# Fitting a helical minibinder to GTP diphosphokinase

This site on GTP diphosphokinase from Bacillota asks a binder to handle two kinds of chemistry at once. Its helices and strands expose hydrophobic side chains right beside charged and polar ones, and a partner has to cover the former without leaving the latter buried and unpaired.

Target sequence: MSEIKWNEFLIPYSQAVDELKIKFRNLRKEFLEKNEHSPIEFVTGRVKTVDSIKEKMRRRFISKELLEQDMQDIAGIRIQCQFVEDIYEVAKLLHIREDMRVIEERDYIANSKPSGYRSYHVVIEYPIQTSNGQINILAEIQIRTLAMNFWSTIEHSLNYKYKGDFPEEINERLKRAAEASFMLDEEMSKIREEIQDAQQYFTDRKRDLNGPTEQDKK

Starting binder, 70 residues: SLLERLANNIGMVEILIRILKARIKRQKRNGDSEDDIEESELLLKFAKKKLRMLESAYDKTAAEVRAAAQ

Structure prediction before any mutation:
Amino acid sequence: MSEIKWNEFLIPYSQAVDELKIKFRNLRKEFLEKNEHSPIEFVTGRVKTVDSIKEKMRRRFISKELLEQDMQDIAGIRIQCQFVEDIYEVAKLLHIREDMRVIEERDYIANSKPSGYRSYHVVIEYPIQTSNGQINILAEIQIRTLAMNFWSTIEHSLNYKYKGDFPEEINERLKRAAEASFMLDEEMSKIREEIQDAQQYFTDRKRDLNGPTEQDKK
Amino acid sequence: SLLERLANNIGMVEILIRILKARIKRQKRNGDSEDDIEESELLLKFAKKKLRMLESAYDKTAAEVRAAAQ
Repeated sequence: MSEIKWNEFLIPYSQAVDELKIKFRNLRKEFLEKNEHSPIEFVTGRVKTVDSIKEKMRRRFISKELLEQDMQDIAGIRIQCQFVEDIYEVAKLLHIREDMRVIEERDYIANSKPSGYRSYHVVIEYPIQTSNGQINILAEIQIRTLAMNFWSTIEHSLNYKYKGDFPEEINERLKRAAEASFMLDEEMSKIREEIQDAQQYFTDRKRDLNGPTEQDKK
Repeated sequence: SLLERLANNIGMVEILIRILKARIKRQKRNGDSEDDIEESELLLKFAKKKLRMLESAYDKTAAEVRAAAQ
């Protein structure tokens, strides 16, 4: 009687994940069809498992009555980007959409967690149409670069082994891995800029040797 | 130099590729969820794309530096 029927409870979350994946993949396709750089490389999504929901309810003292409003990550979307700058472009694109409402943002790129975790989190309120009408659900969108996933991959493997209680030596190795991933992202941005500057320099030399264009003659 | 930074980043991405390949083998052996395996496979594809971009940028930059030195 007071027990949650999990299969029924999760149906709208599964629907939201499927719909959101399609919407963000179509946004990526729009950029590519215009021959523009897409800030989205790929999109994945998942619904949190029942065991994970129950564990988080216990850890965070979330009641069954307030589960839908208090747990923001039952529907989870991950958006992968090439550059850190693309993460902020995706965040701007989310704000201008009328088919969802941004209710919370957490910039863990500028304000990394002590563990070295870096990501950009957006919580949205997303309306879905069910056989019984419209309902609003919460979804968490995590926006990351490849380098940010490198750190997460290592941390996840170690957390499985140590159950989150890491020896000090392992914590130091995780901090170094976080710094390496941050340095990779910084270098990728610098390399992008330096390639663009070099290409502009050689283009300008070719323009000077070949004569002015219509714009140059103004 | 830009060439040295490109070479260093190529090396780092090659390491990430090896880590992701090992992760995927472990996930499949352990029967991890299809969603987790799919994400790891997409990350591997993305890492390989990033490697090709870096290698192309290295080759172009090296050729431009040689041409400018003549």

The binder's first helix lay against the target's helices, while its second also crossed the strands and an adjoining loop. Each design was compared with the parent, meaning the best design up to that point. Every structure and outcome here reflects a computational model's view of the interface, not a laboratory measurement.

## Along the second helix

Carrying E to D at position 38 and L to W at position 42, the binder was predicted to attach far less firmly. In the parent, E38 grazed target R25 and L42 rested on target F42. The variant could not be placed with confidence. Tryptophan may have been too bulky, but the two edits could not be separated.

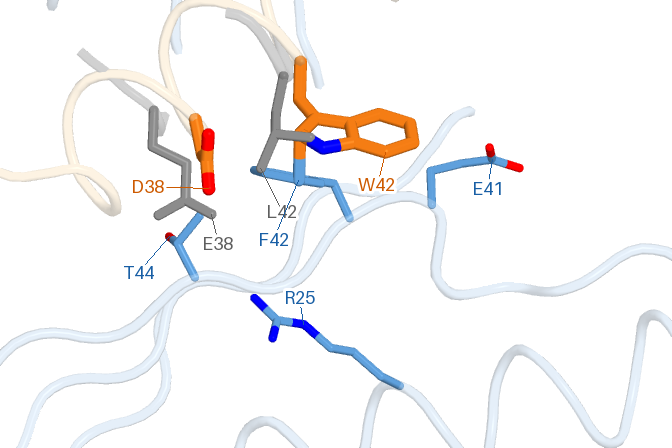
L to W at position 42 and E to D at position 38, with old side chains gray, new ones orange, and target R25, E41, F42 and T44 blue. Dashes in these pictures mark polar contacts in a single prediction; some don't hold up in repeat predictions, and the text doesn't count them.

Our calculations indicated that E to H at position 38 with K to L at position 50 disfavored complex formation. Binder K50 had lain against target L146 and M188 and hydrogen-bonded to the backbone of target Q82. A leucine side chain cannot make that bond, and histidine gives up the negative charge near target R25. With no reliable model of the complex, either remained a possible cause.

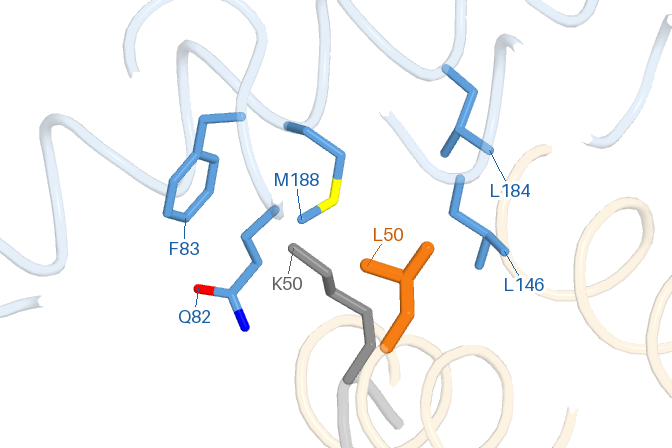
K to L at position 50, with target Q82, L146 and M188.

Per the model, L to V at position 54 probably left recognition of the target intact. Valine still touched target M188 as leucine had, so a smaller hydrophobic residue apparently sufficed. The parent was retained.

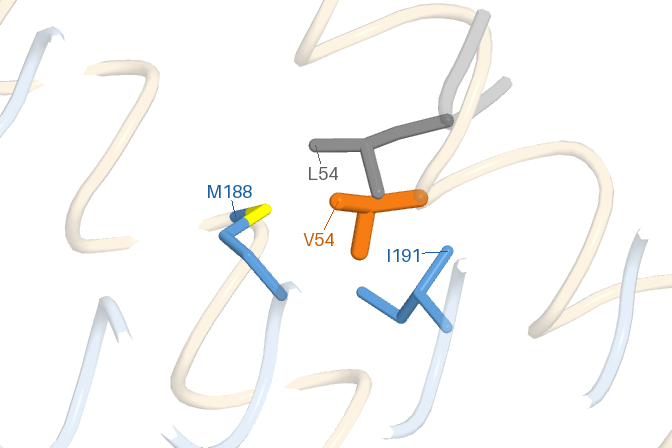
L to V at position 54, with target M188 and I191.

The predicted consequence of E to D at position 38 with A to L at position 47 was greatly weakened binding. Binder A47 had sat against target L146, and the variant found no convincing placement. Crowding by leucine was plausible, though the shorter acid at position 38 could also have contributed.

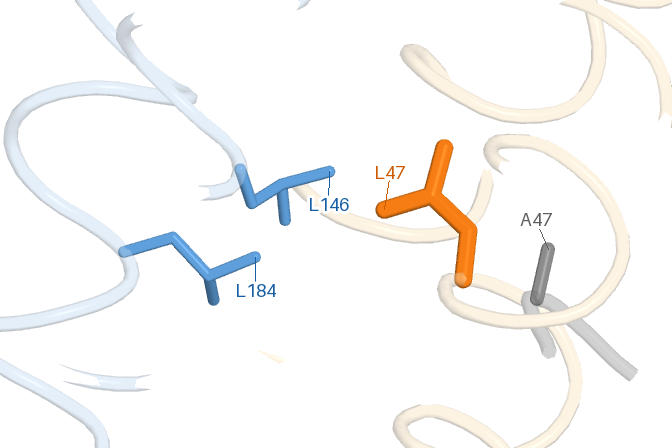
A to L at position 47, with target L146 and L184.

A to V at position 47, applied alone, yielded a looser binder in the calculations. Valine kept the contact with target L146, but its neighbors lost theirs: binder L43 with target Q80, binder F46 with target C81, and binder K50 with the target Q82 backbone. This suggested that even a little extra bulk here disturbed the seating of the helix.

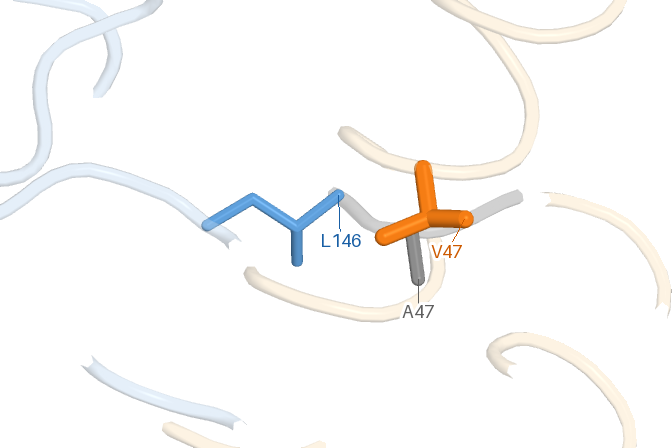
A to V at position 47, with target L146.

The computed outcome of F to H at position 46 was a complex of about unchanged stability. Phenylalanine had spread across target E41, F42, Q80, C81, Q82 and L146. Histidine touched just E41 and Q80 but hydrogen-bonded to the latter, so polar pairing may have offset the lost packing. The edit was not kept.

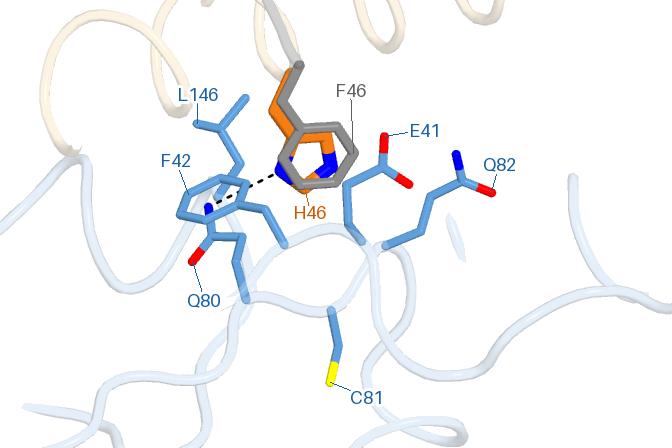
F to H at position 46, with target E41, F42, Q80 and Q82.

With L to H at position 43, the binder was expected to attach less firmly. Leucine had contacted target F42, Q80 and N149, whereas histidine lost Q80 and added a hydrogen bond to N149. Binder R23 also lost its bond to target T153. The new bond presumably did not repay the cost of moving a polar ring out of water.

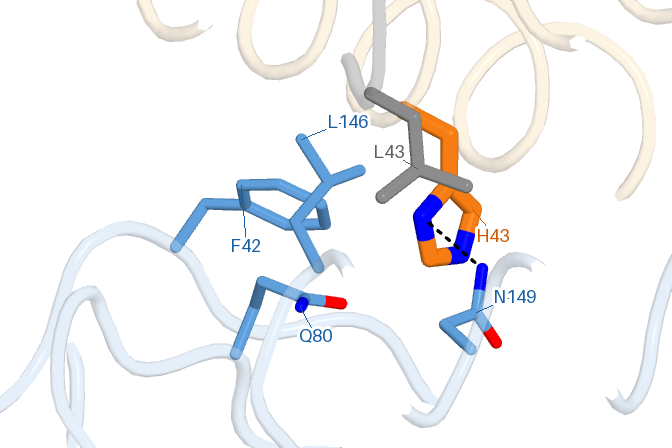
L to H at position 43, with target F42, Q80 and N149.

Our calculations indicated that E to D at position 39 strongly disfavored the complex. The glutamate had hydrogen-bonded to target T44 and formed a salt bridge with target R78, and the aspartate variant had no dependable bound structure. Since aspartate keeps the charge but is one methylene shorter, reach seemed to be what mattered.

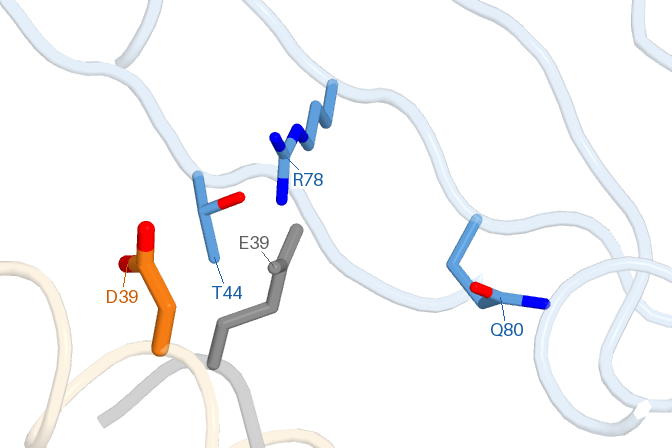
E to D at position 39, with target T44, R78 and Q80.

According to the model, E to R at position 64 probably preserved recognition. Glutamate had touched target F202, while arginine found no lasting partner. That peripheral contact appeared dispensable, and the parent stayed as it was.

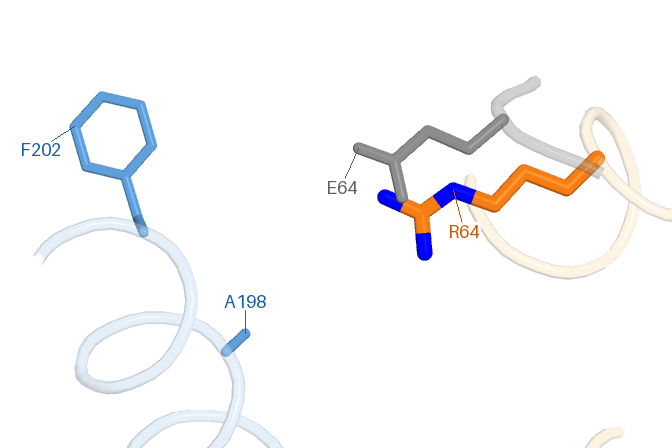
E to R at position 64, with target A198 and F202.

For D to Q at position 35 with L to F at position 42, the computed consequence was much weaker binding. Binder D35 had only brushed target G45 and R46, whereas L42 lay on target F42. No trustworthy complex emerged. Both designs with an aromatic residue at position 42 had fared badly, hinting at limited room, although each carried another edit.

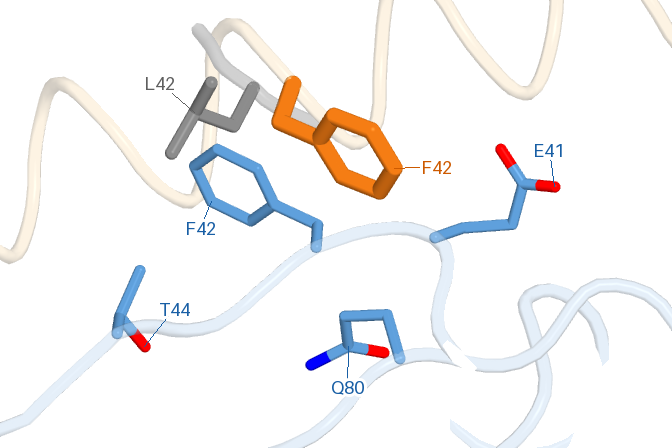
L to F at binder position 42, with target E41, F42, T44 and Q80.

## The first helix and the target's helical face

L to Y at position 16 yielded a tighter predicted binder. Leucine had contacted target L146 and F150, and tyrosine kept both while extending to N149 and T153. A ring with a polar tip probably suited this border between hydrophobic and polar surface. Contacts also shifted near the binder's N terminus, where R5 lost its salt bridge to target E194. This design became the parent.

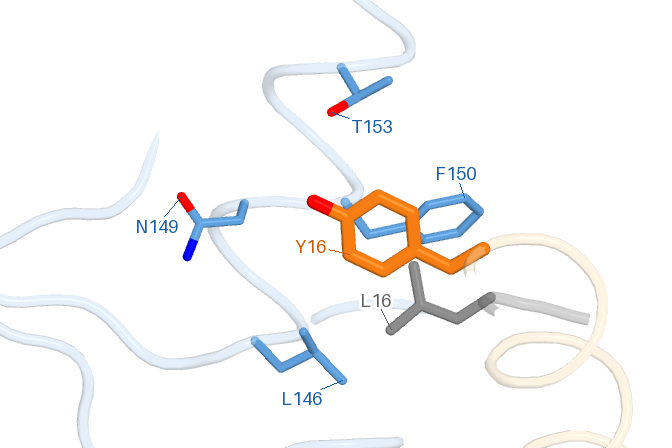
L to Y at position 16, with target L146, N149, F150 and T153.

The modelled outcome of L to R at position 2 was a more stable complex. In the parent, leucine only skimmed target E187. Arginine formed salt bridges with both target E187 and E194, which apparently outweighed its closeness to the positive target K190 and the loss of binder R5's bridge to E187. R2 was carried forward with Y16.

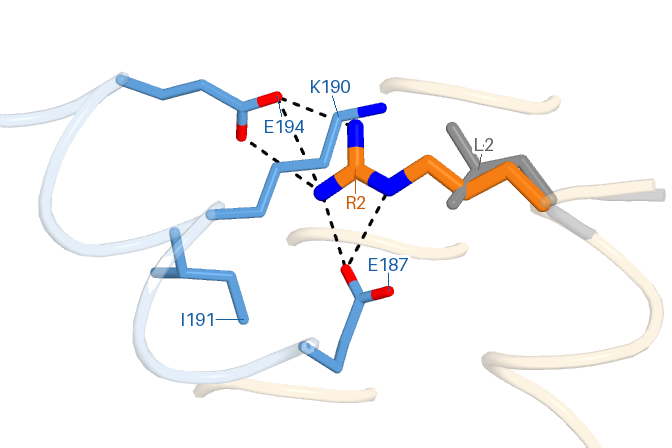
L to R at position 2, with target E187, K190 and E194.

## The middle of the interface, across both helices

Carrying M to V at position 12 and M to H at position 53, the binder was predicted to hold less firmly. Binder M12 had spanned target F150, A180, S181 and L184, of which valine reached only F150. Histidine traded methionine's packing against target Q82, F83 and M188 for a hydrogen bond to Q82. Lost hydrophobic coverage at either position could have been responsible.

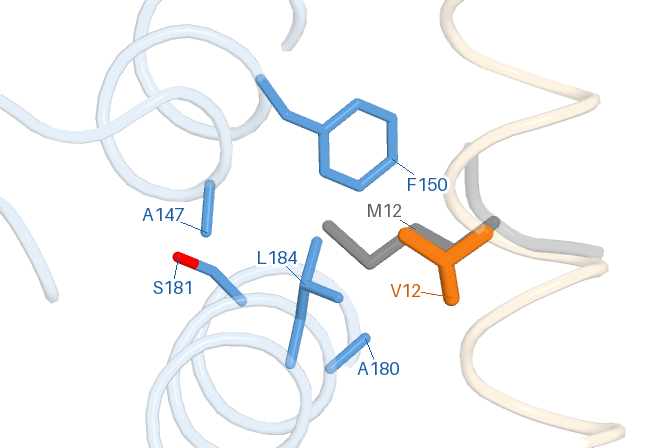
M to V at position 12, with target F150, A180, S181 and L184.

Our calculations indicated that I to F at position 15 with F to S at position 46 favored complex formation. Binder F15 settled against target F150, which isoleucine had hardly reached. S46 gave up the old ring's broad packing but hydrogen-bonded to target E41 and Q80. Binder N9 and Y16 also gained bonds to the backbone of target L184 and N149, respectively. Aromatic packing, polar pairing or both may have helped, and the two edits entered the parent together.

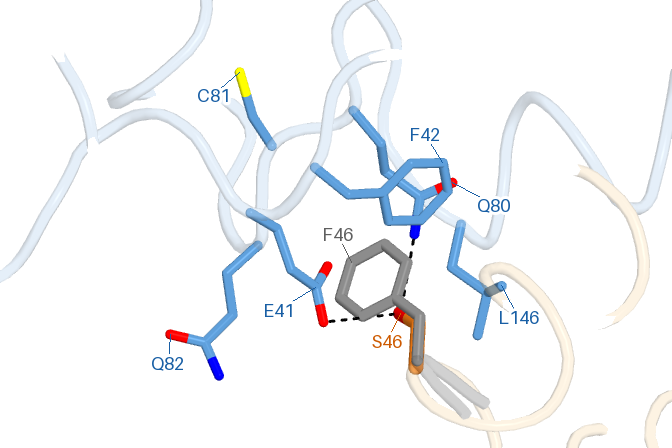
F to S at position 46, with target E41, F42, Q80 and Q82.

Per the model, L to M at position 43 with K to Q at position 50 probably left recognition intact. Methionine touched target F42 and N149, as leucine had. Glutamine stayed against target L146 and M188 but lost the lysine's contact with Q82 and its salt bridge to E41. Small gains elsewhere, including a bond from binder R23 to target T153, may have compensated. Neither edit was kept.

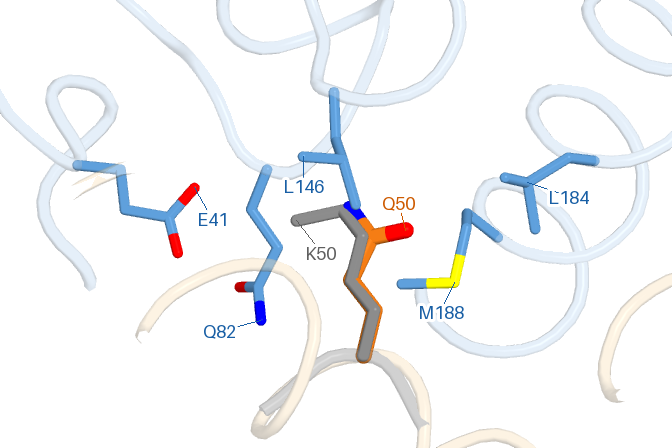
K to Q at position 50, with target E41, Q82, L146 and M188.

The expected consequence of M to L at position 12 was preserved binding. Leucine covered target F150, A180 and L184 just as methionine did, apparently having the reach that valine lacked. The parent kept its methionine.

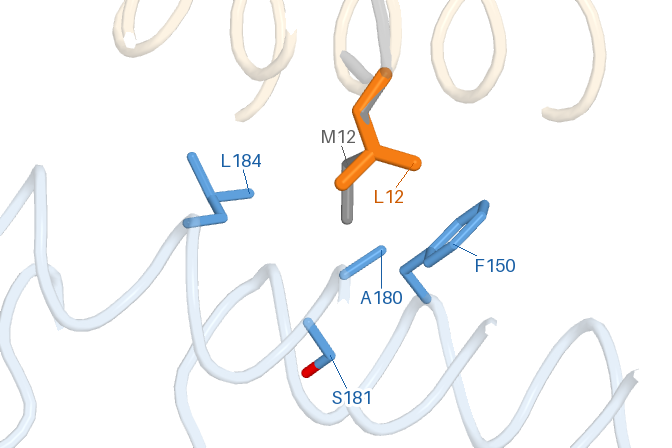
M to L at position 12, with target F150, A180 and L184.

## What the target wants from a binder

The best design combined L to R at position 2, I to F at position 15, L to Y at position 16 and F to S at position 46. It ranked far above the start in the predictions, with a confidently modelled interface.

Its sequence: SRLERLANNIGMVEFYIRILKARIKRQKRNGDSEDDIEESELLLKSAKKKLRMLESAYDKTAAEVRAAAQ

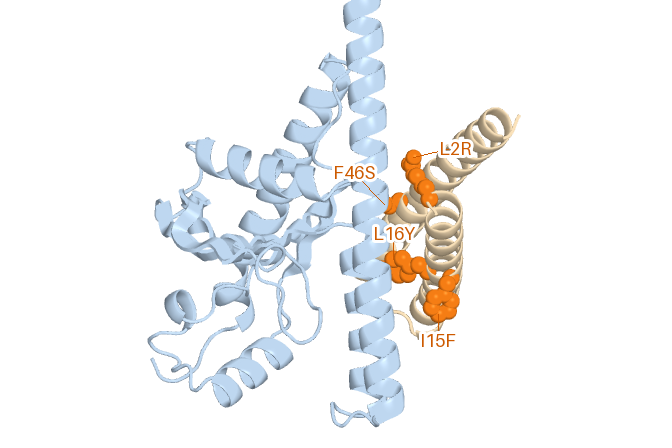
The whole final complex, with the target pale blue, the binder pale orange and the side chains that differ from the start as orange spheres.

On the binder's first helix, the predictions favored arginine at position 2 to pair with target E187 and E194, and tyrosine at 16 to cover target L146, F150 and T153. Methionine or leucine served at 12. Phenylalanine at 15 was favored alongside serine at 46, though only the pair was tested.

On the second helix, they favored glutamate at 39 to reach target T44 and R78, leucine at 42, leucine or perhaps methionine at 43, and alanine at 47. Position 46 accepted polar partners for target Q80, while lysine or glutamine at 50 and methionine at 53 covered target M188. Positions 54 and 64 tolerated the edits tried.

The predictions argued against shortening the acid at 39, placing histidine at 43 or enlarging 47. Less certainly, because the edits came in pairs, they disfavored aromatic residues at 42, replacing the glutamate at 38, and introducing valine at 12, leucine at 50 or histidine at 53.